The site on this Pseudomonadota hydrolase posed a mixed chemical problem. It was made mostly of loops, and it placed acidic side chains, a few basic ones, exposed backbone and nonpolar groups within reach of a single small protein. A binder had to accommodate all of them with one surface.

Target sequence: MTDPRRLLVIEEARGWLGTPYHHMGRVKGAGTDCLMMLAEIYEAADVVPEIEVPFYSPDWHLHRDAERYLEGMMQYACEIEGPPQPGDIALFKFGRCFAHGAIVIEWPRVIHAWYNAGVLYADATQPQLTGRPVRFFDPFV

Starting design, a 73-residue minibinder: HITREDIEEALKSMPAIDELMREVVREYGGPYEKQVKRELRRLKRRLKRGTISDEEFILQIENLISVLKKAQQ

Structure prediction before any mutation:
Amino acid sequence: MTDPRRLLVIEEARGWLGTPYHHMGRVKGAGTDCLMMLAEIYEAADVVPEIEVPFYSPDWHLHRDAERYLEGMMQYACEIEGPPQPGDIALFKFGRCFAHGAIVIEWPRVIHAWYNAGVLYADATQPQLTGRPVRFFDPFV
Amino acid sequence: HITREDIEEALKSMPAIDELMREVVREYGGPYEKQVKRELRRLKRRLKRGTISDEEFILQIENLISVLKKAQQ
Repeated sequence: MTDPRRLLVIEEARGWLGTPYHHMGRVKGAGTDCLMMLAEIYEAADVVPEIEVPFYSPDWHLHRDAERYLEGMMQYACEIEGPPQPGDIALFKFGRCFAHGAIVIEWPRVIHAWYNAGVLYADATQPQLTGRPVRFFDPFV
Repeated sequence: HITREDIEEALKSMPAIDELMREVVREYGGPYEKQVKRELRRLKRRLKRGTISDEEFILQIENLISVLKKAQQ
């Protein structure tokens, strides 16, 4: 039986499509980055509580801070080994960190906030994402 | 119109923070008013609880304004 909040997450995520990319933005339609988009979407669907997010700078050390944040957010989720389900979180490794998050729509199709592109659909088999280490998390448990 | 000095001045009291928040909504909210109010309330709560510093409050207010200004250009 699928958790009904999975559909709420997907519908909320679709509402963010076209939101421009902006560091630490969490205003649907106005600007977001990948971490803030995840926090807002799962909070809006009552999957996670309001999570306090301290300021993180756009510099390189920000990716390390963002990884700590995503790990903190993932304490509300269980890592899964099997195929992800709609509404699950995919974390991709970029450089040294699992710091790029996406919402699974129907794997390998995701919604994510991409630098200089904003919030859009993407396919994890295409060049930007393919071959990168990825971890999946079920936040509905 | 809202400068860092305006934000620093607001940090001297809670009523001044409330006025700053109203001004941010009025000047920059536009179609995003509901979401802007929600974010400002989050920041105020964290400031009251002491879970962010004055400097962090300034940076996050400036970032929020930056998001909203860019969205309306």

At the outset, the binder's third helix faced the target's Arg26, Glu40, Glu43, Glu50 and Glu52, while its fourth helix ran past the target's His22, Ala30, Pro54 and Phe55. A script chose the mutations, and each variant was built on and compared with the best design up to that point, called the template. All structures and changes in binding described here were computed, and none was measured.

## Variant 1: S66R

S66R was predicted to impair binding. The binder's Ser66, in helix 4, had made a hydrogen bond to the target's His22, whereas arginine only grazed that residue. A short hydroxyl side chain probably suited the spacing better than a long, flexible one. The starting design remained the template.

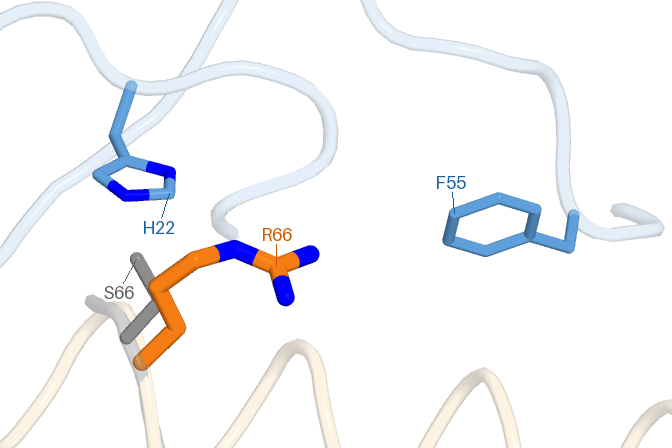
S66R near the target's His22 and Phe55, with the old side chain in gray, the new one in orange and target residues in blue. Dashes in these pictures mark polar contacts in a single prediction; the text goes by what most predictions agree on, which may be fewer bonds.

## Variant 2: N63I

N63I came out ahead in the prediction. The binder's Asn63, also in helix 4, had hydrogen-bonded to the backbone of the target's His23. Isoleucine gave up that bond and settled against the target's Met24 and Phe55. Covering these nonpolar side chains was apparently worth more than a polar contact for which water could compete. This variant became the template.

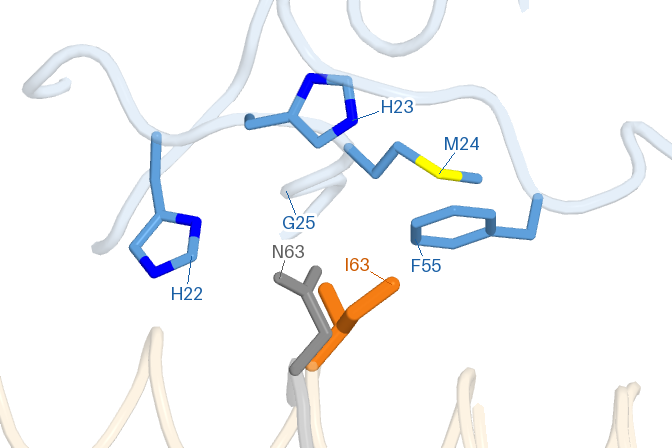
N63I with the target's His23, Met24 and Phe55.

## Variant 3: R46F+T51F+I63S+V67Y

R46F+T51F+I63S+V67Y was predicted to bind far worse. Both new phenylalanines lay against the target's Glu52, and the salt bridge from binder position 46 to the target's Glu50 disappeared. Serine at 63 exchanged contact with the target's Met24 and Phe55 for a hydrogen bond to its His22. Tyrosine at 67 kept valine's contacts and reached the backbone of the target's Arg26. The lost charge pairing and nonpolar contact may have outweighed these additions, though no mutation was isolated.

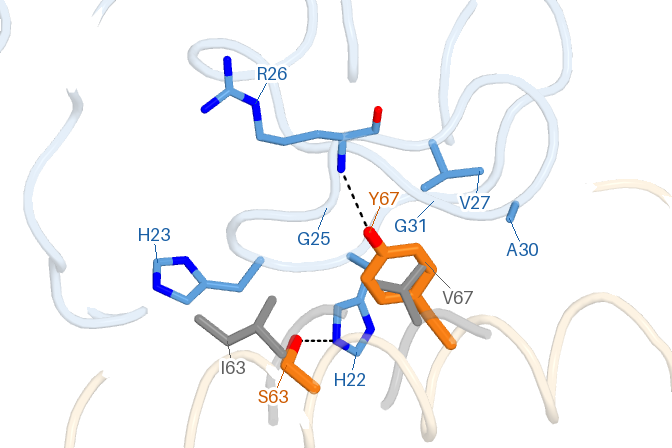
V67Y and I63S with the target's His22, Arg26, Val27 and Ala30.

## Variant 4: E9R+A16Q+G29A+I63N

E9R+A16Q+G29A+I63N was predicted to be neutral. Binder positions 9, 16 and 29, in the first two helices, had no lasting contact with the target before or after. The restored Asn63 left the target's Phe55 and hydrogen-bonded to the backbone of its His23 and Met24. Given variant 2, a penalty might have been expected, and the contacts did not clearly explain its absence. The template kept Ile63.

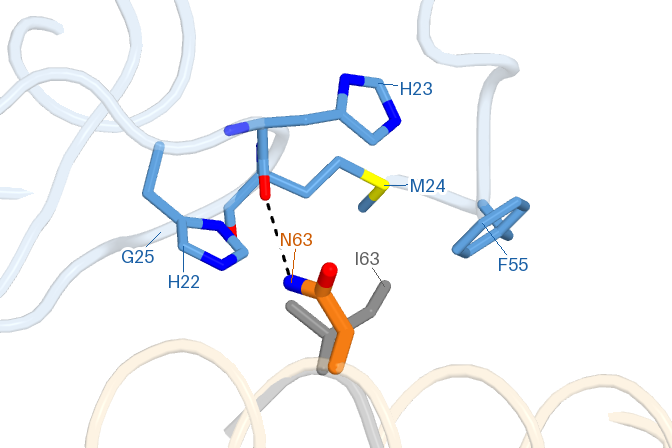
I63N with the target's His23, Met24 and Phe55.

## Variant 5: E39Y+E56P+L64M+A71Q

E39Y+E56P+L64M+A71Q came out behind in the prediction. Tyrosine at binder position 39 replaced a salt bridge to the target's Arg26 with a hydrogen bond. Proline at 56, in helix 4, touched the target's Glu52 but lost glutamate's contacts with Pro54 and Phe55, including a backbone hydrogen bond. The binder's Met64 gained contact with the target's Val27, and Gln71 bonded to the backbone of the target's Ala30. The losses at 56 were a plausible cause, but not a proven one.

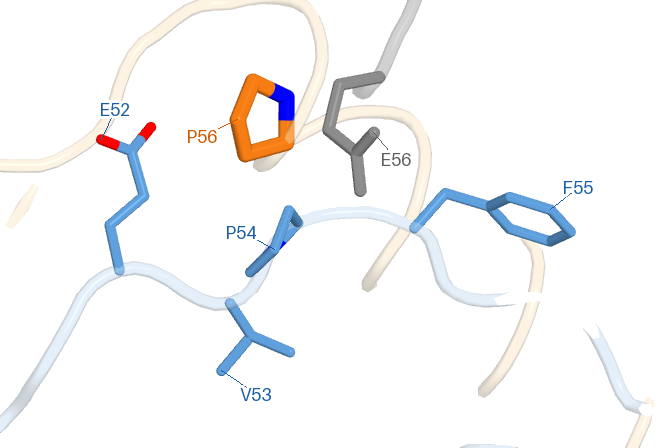
E56P with the target's Glu52, Pro54 and Phe55.

## Variant 6: Y32N+R42K+L59F+K70R

The combination Y32N+R42K+L59F+K70R was predicted to be strongly deleterious. The binder's loop residue Tyr32 had covered the target's Val27, Gly29 and Ala30, of which asparagine reached only Val27. Arginine at 70 lost lysine's contact with the target's His22. Lysine at 42 preserved the salt bridges to the target's Glu40 and Glu43. Phenylalanine at 59 still met the target's Phe55, but the binder's Ile63 no longer did. Thinner coverage in several places probably added up.

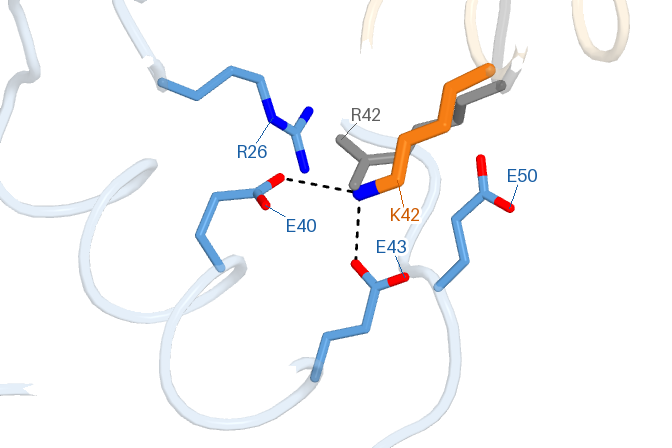
R42K with the target's Arg26, Glu40, Glu43 and Glu50.

## Variant 7: S66R

S66R, this time on the template carrying Ile63, was again predicted to bind worse. As before, the serine's hydrogen bond to the target's His22 gave way to a marginal touch. The same result in both backgrounds supported the value of that small polar contact.

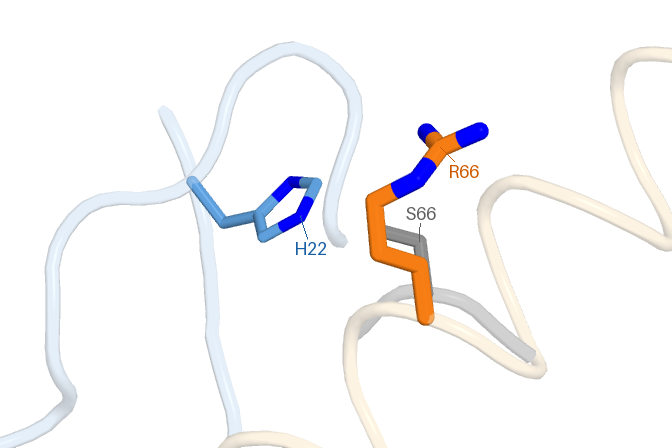
S66R beside the target's His22.

## Variant 8: R38E+R42K+R46E+I63N

R38E+R42K+R46E+I63N was predicted to impair binding severely. In helix 3, the binder's Arg38 had paired with the target's Glu40 and Glu43, and Arg46 with its Glu50. The new glutamates removed those bridges and put negative charge near the target's Glu43, Glu50 and Glu52. Lysine at 42 kept arginine's contacts, and asparagine at 63 returned to backbone hydrogen bonding. Repulsion between acids was the likeliest explanation, although the charge reversals were not tested alone.

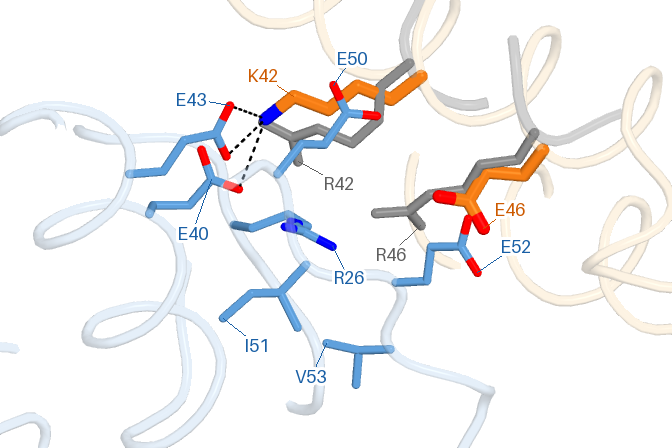
R42K and R46E with the target's Glu40, Glu43, Glu50 and Glu52.

## Variant 9: E56L

On its own, E56L was predicted to be deleterious. The binder's Glu56 had rested on the target's Pro54 and Phe55 and hydrogen-bonded to the Phe55 backbone. Leucine could not form that bond and merely brushed the loop, and the binder's Ile63 also lost touch with Phe55. Glutamate may have helped to seat this loop, so a nonpolar neighborhood did not automatically call for a nonpolar residue.

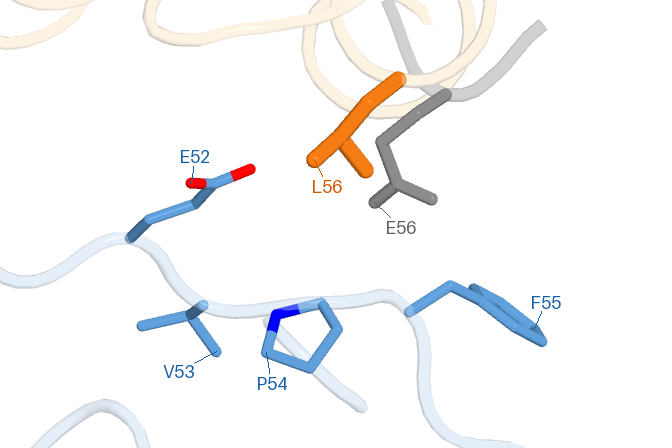
E56L with the target's Glu52, Val53, Pro54 and Phe55.

## Variant 10: R38H

R38H left predicted binding about unchanged. The salt bridges from the binder's Arg38 to the target's Glu40 and Glu43 were replaced by a hydrogen bond from histidine to Glu43. This suggested that a full positive charge was dispensable here if a polar partner remained. The template retained arginine.

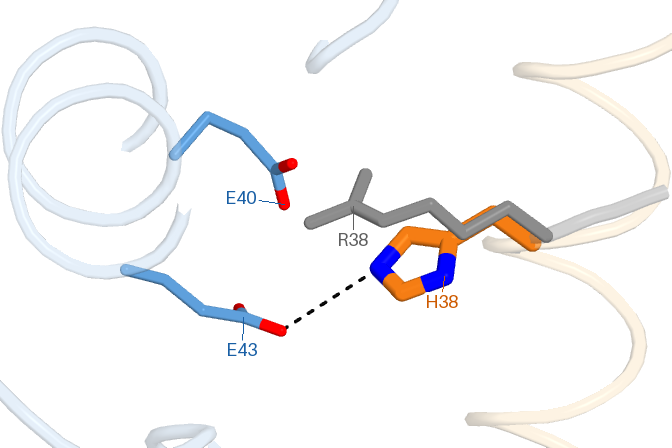
R38H with the target's Glu40 and Glu43.

## Variant 11: R38K+R45K+R46Y+I63R

R38K+R45K+R46Y+I63R came out far behind in the prediction. The lysines at binder positions 38 and 45 preserved their salt bridges, while tyrosine at 46 reduced the bridge with the target's Glu50 to a hydrogen bond. Arginine at 63 still lay against the target's Met24 and Phe55, but brought a charge onto that nonpolar surface. The binder's Leu59 lost the target's Phe55, and Glu56 lost the target's Pro54. Disruption of this patch may have accounted for much of the decline.

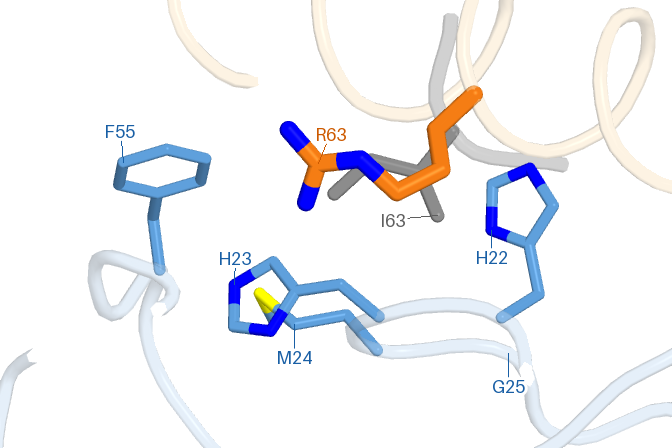
I63R with the target's Met24 and Phe55.

## Variant 12: E39A+L59I+I63V

Binding was predicted to be worse with E39A+L59I+I63V. Alanine at binder position 39 lost the salt bridge to the target's Arg26, though it also removed an acid from beside the target's Glu40. Isoleucine at 59 stayed on the target's Phe55. Valine at 63, one carbon smaller than isoleucine, reached the target's Met24 but not Phe55. Either lost contact could have contributed.

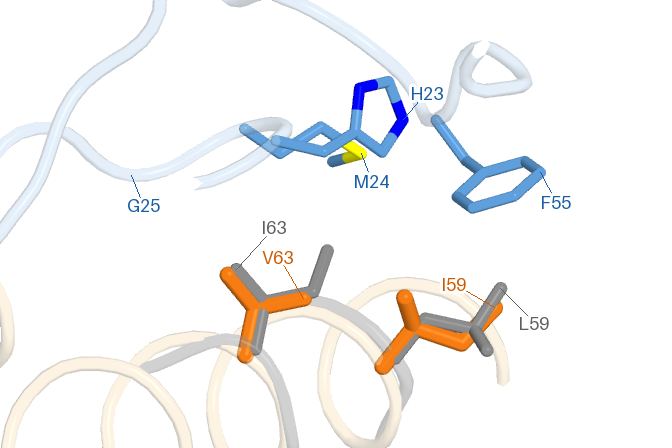
I63V and L59I with the target's Met24 and Phe55.

## Variant 13: L68F

L68F was predicted to bind worse than the template. Leucine at this helix 4 position had only skimmed the target's Val27, and phenylalanine made fuller contact with Val27 and Ala30. However, the binder's Tyr32 and Val67 both lost Val27, and Val67 also lost the target's Gly31. The ring seemed to crowd out neighbors that already fitted.

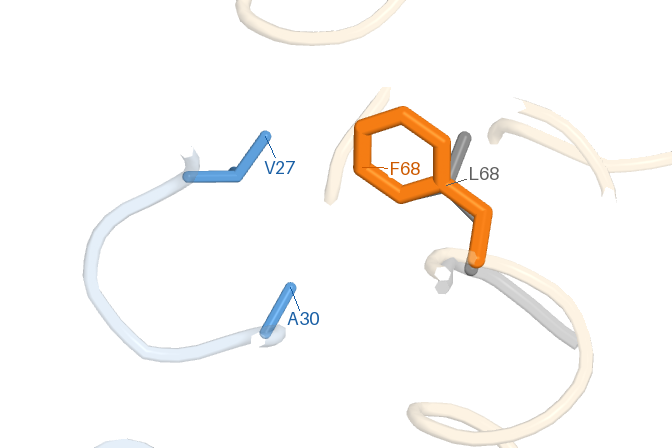
L68F with the target's Val27 and Ala30.

## Variant 14: P31K+K34G+Q60R

P31K+K34G+Q60R was predicted to improve binding. Binder positions 31, in a loop, and 34, in helix 3, made no persistent target contact in either form. Arginine at 60, in helix 4, kept glutamine's hydrogen bond to the backbone of the target's Val53 and came near the like-charged Arg26. Elsewhere, the binder's Arg38 lost its bridge to the target's Glu43, and Glu56 lost the target's Pro54. The contacts did not explain the gain. All three mutations entered the template.

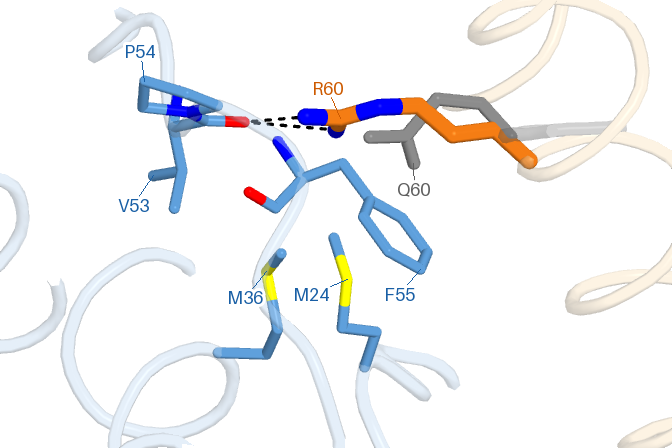
Q60R with the target's Met24, Val53, Pro54 and Phe55.

## Variant 15: R38K+R46M+T51K+R60M

R38K+R46M+T51K+R60M was predicted to be beneficial. The binder's Arg46 and Arg60 had both sat near the target's Arg26, and the methionines removed that like-charge proximity at the cost of their polar bonds. Met46 lay along the target's Glu52, Val53 and Pro54, while Met60 nestled against its Met24, Pro54 and Phe55.

Charge pairing shifted as well. The binder's Lys38 bridged to the target's Glu40 and Glu43. In the loop, Lys51 added a salt bridge to the target's Glu52, where threonine had only hydrogen-bonded, and touched the target's Pro54. The binder's Arg42 took up a bridge to the target's Glu50, while Glu39 lost the target's Arg26. Broader nonpolar contact with the acids still paired probably explained the gain, which belonged to the set as a whole. This variant became the template.

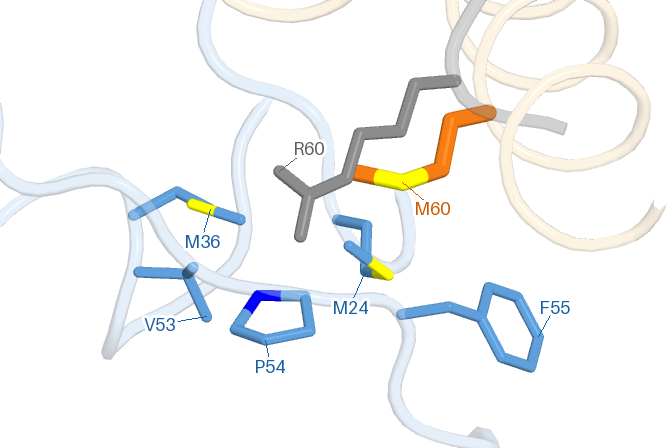
R60M with the target's Met24, Pro54 and Phe55.

## Variant 16: I61M

I61M came out level with the template in the prediction. Neither side chain at this helix 4 position made sustained contact with the target, consistent with the lack of effect. The mutation was not kept.

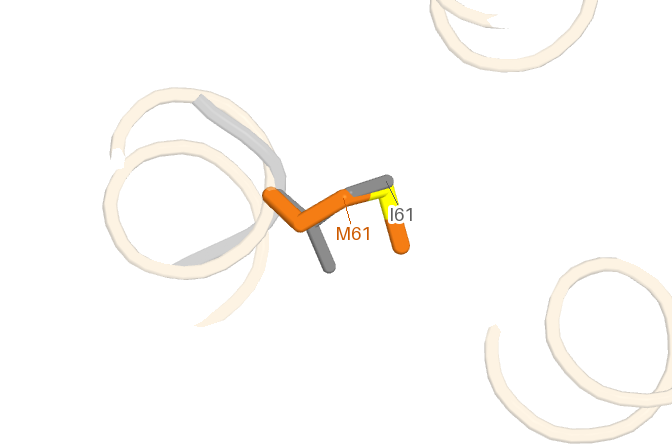
I61M, with no target residue close enough to be drawn.

## Variant 17: M46K+M60W+K70L

M46K+M60W+K70L was predicted to bind much worse. Lysine at binder position 46 abandoned the target's Glu52, Val53 and Pro54 and put positive charge back near its Arg26. Tryptophan at 60 touched the target's Met24 and Met36 but left Pro54 and Phe55. Leucine at 70 hardly reached the target's His22. The binder's Arg45 and Arg49 also lost their bridges to the target's Glu52. Despite salt bridges regained elsewhere, the weakened hold on this loop was a likely cause.

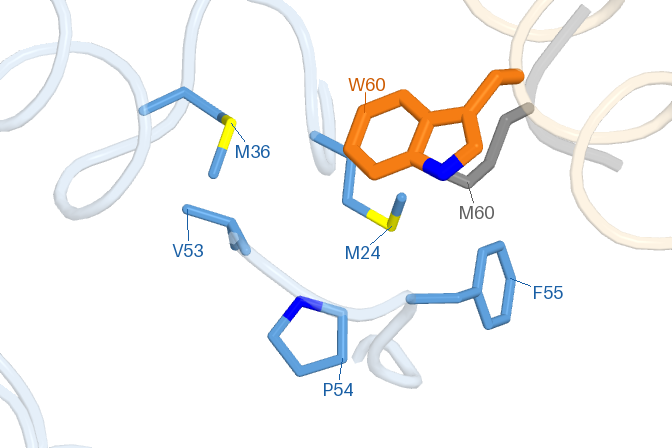
M60W with the target's Met24, Met36, Pro54 and Phe55.

## The final design and the target's preferences

Variant 15 was the best overall. It differed from the start by P31K+K34G+R38K+R46M+T51K+Q60M+N63I and was predicted to bind far better, with a confidently modelled interface.

Final sequence: HITREDIEEALKSMPAIDELMREVVREYGGKYEGQVKKELRRLKRMLKRGKISDEEFILMIEILISVLKKAQQ

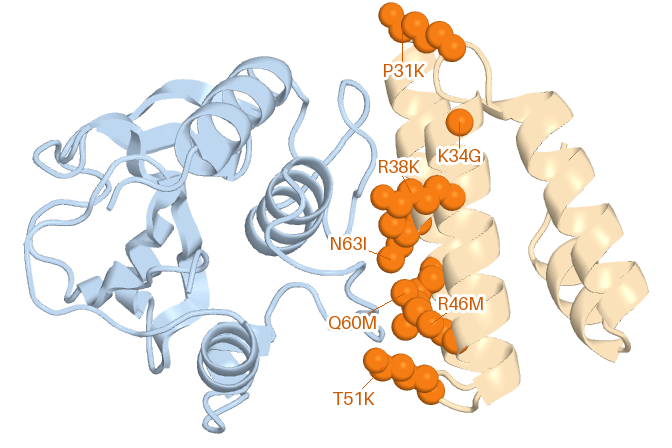
The final complex, with the target in pale blue, the binder in pale orange and side chains that differ from the start as orange spheres.

The predictions favored nonpolar side chains of moderate size over the target's Met24, Pro54 and Phe55: isoleucine at binder position 63, leucine at 59, and methionine at 46 and 60. Only the isoleucine was shown to help on its own. They also favored basic residues at binder positions 38, 42, 45, 49 and 51, facing the target's Glu40, Glu43, Glu50 and Glu52, although histidine was tolerated at 38.

Polar side chains were preferred at binder positions 56 and 66, with glutamate beside the target's Phe55 and serine bonded to its His22. The binder's Tyr32, Gln35, Val67 and Ala71 covered the target's loop from Val27 to Ala30, and Lys70 rested on the target's His22.

The predictions argued against extra bulk at binder positions 66 and 68 and against leucine at 56. Less directly, since these changes came in combinations, they disfavored acids facing the target's glutamates, smaller residues at binder position 32, tryptophan at 60, and serine, valine or arginine at 63. New contacts were of little predicted value when they displaced existing ones.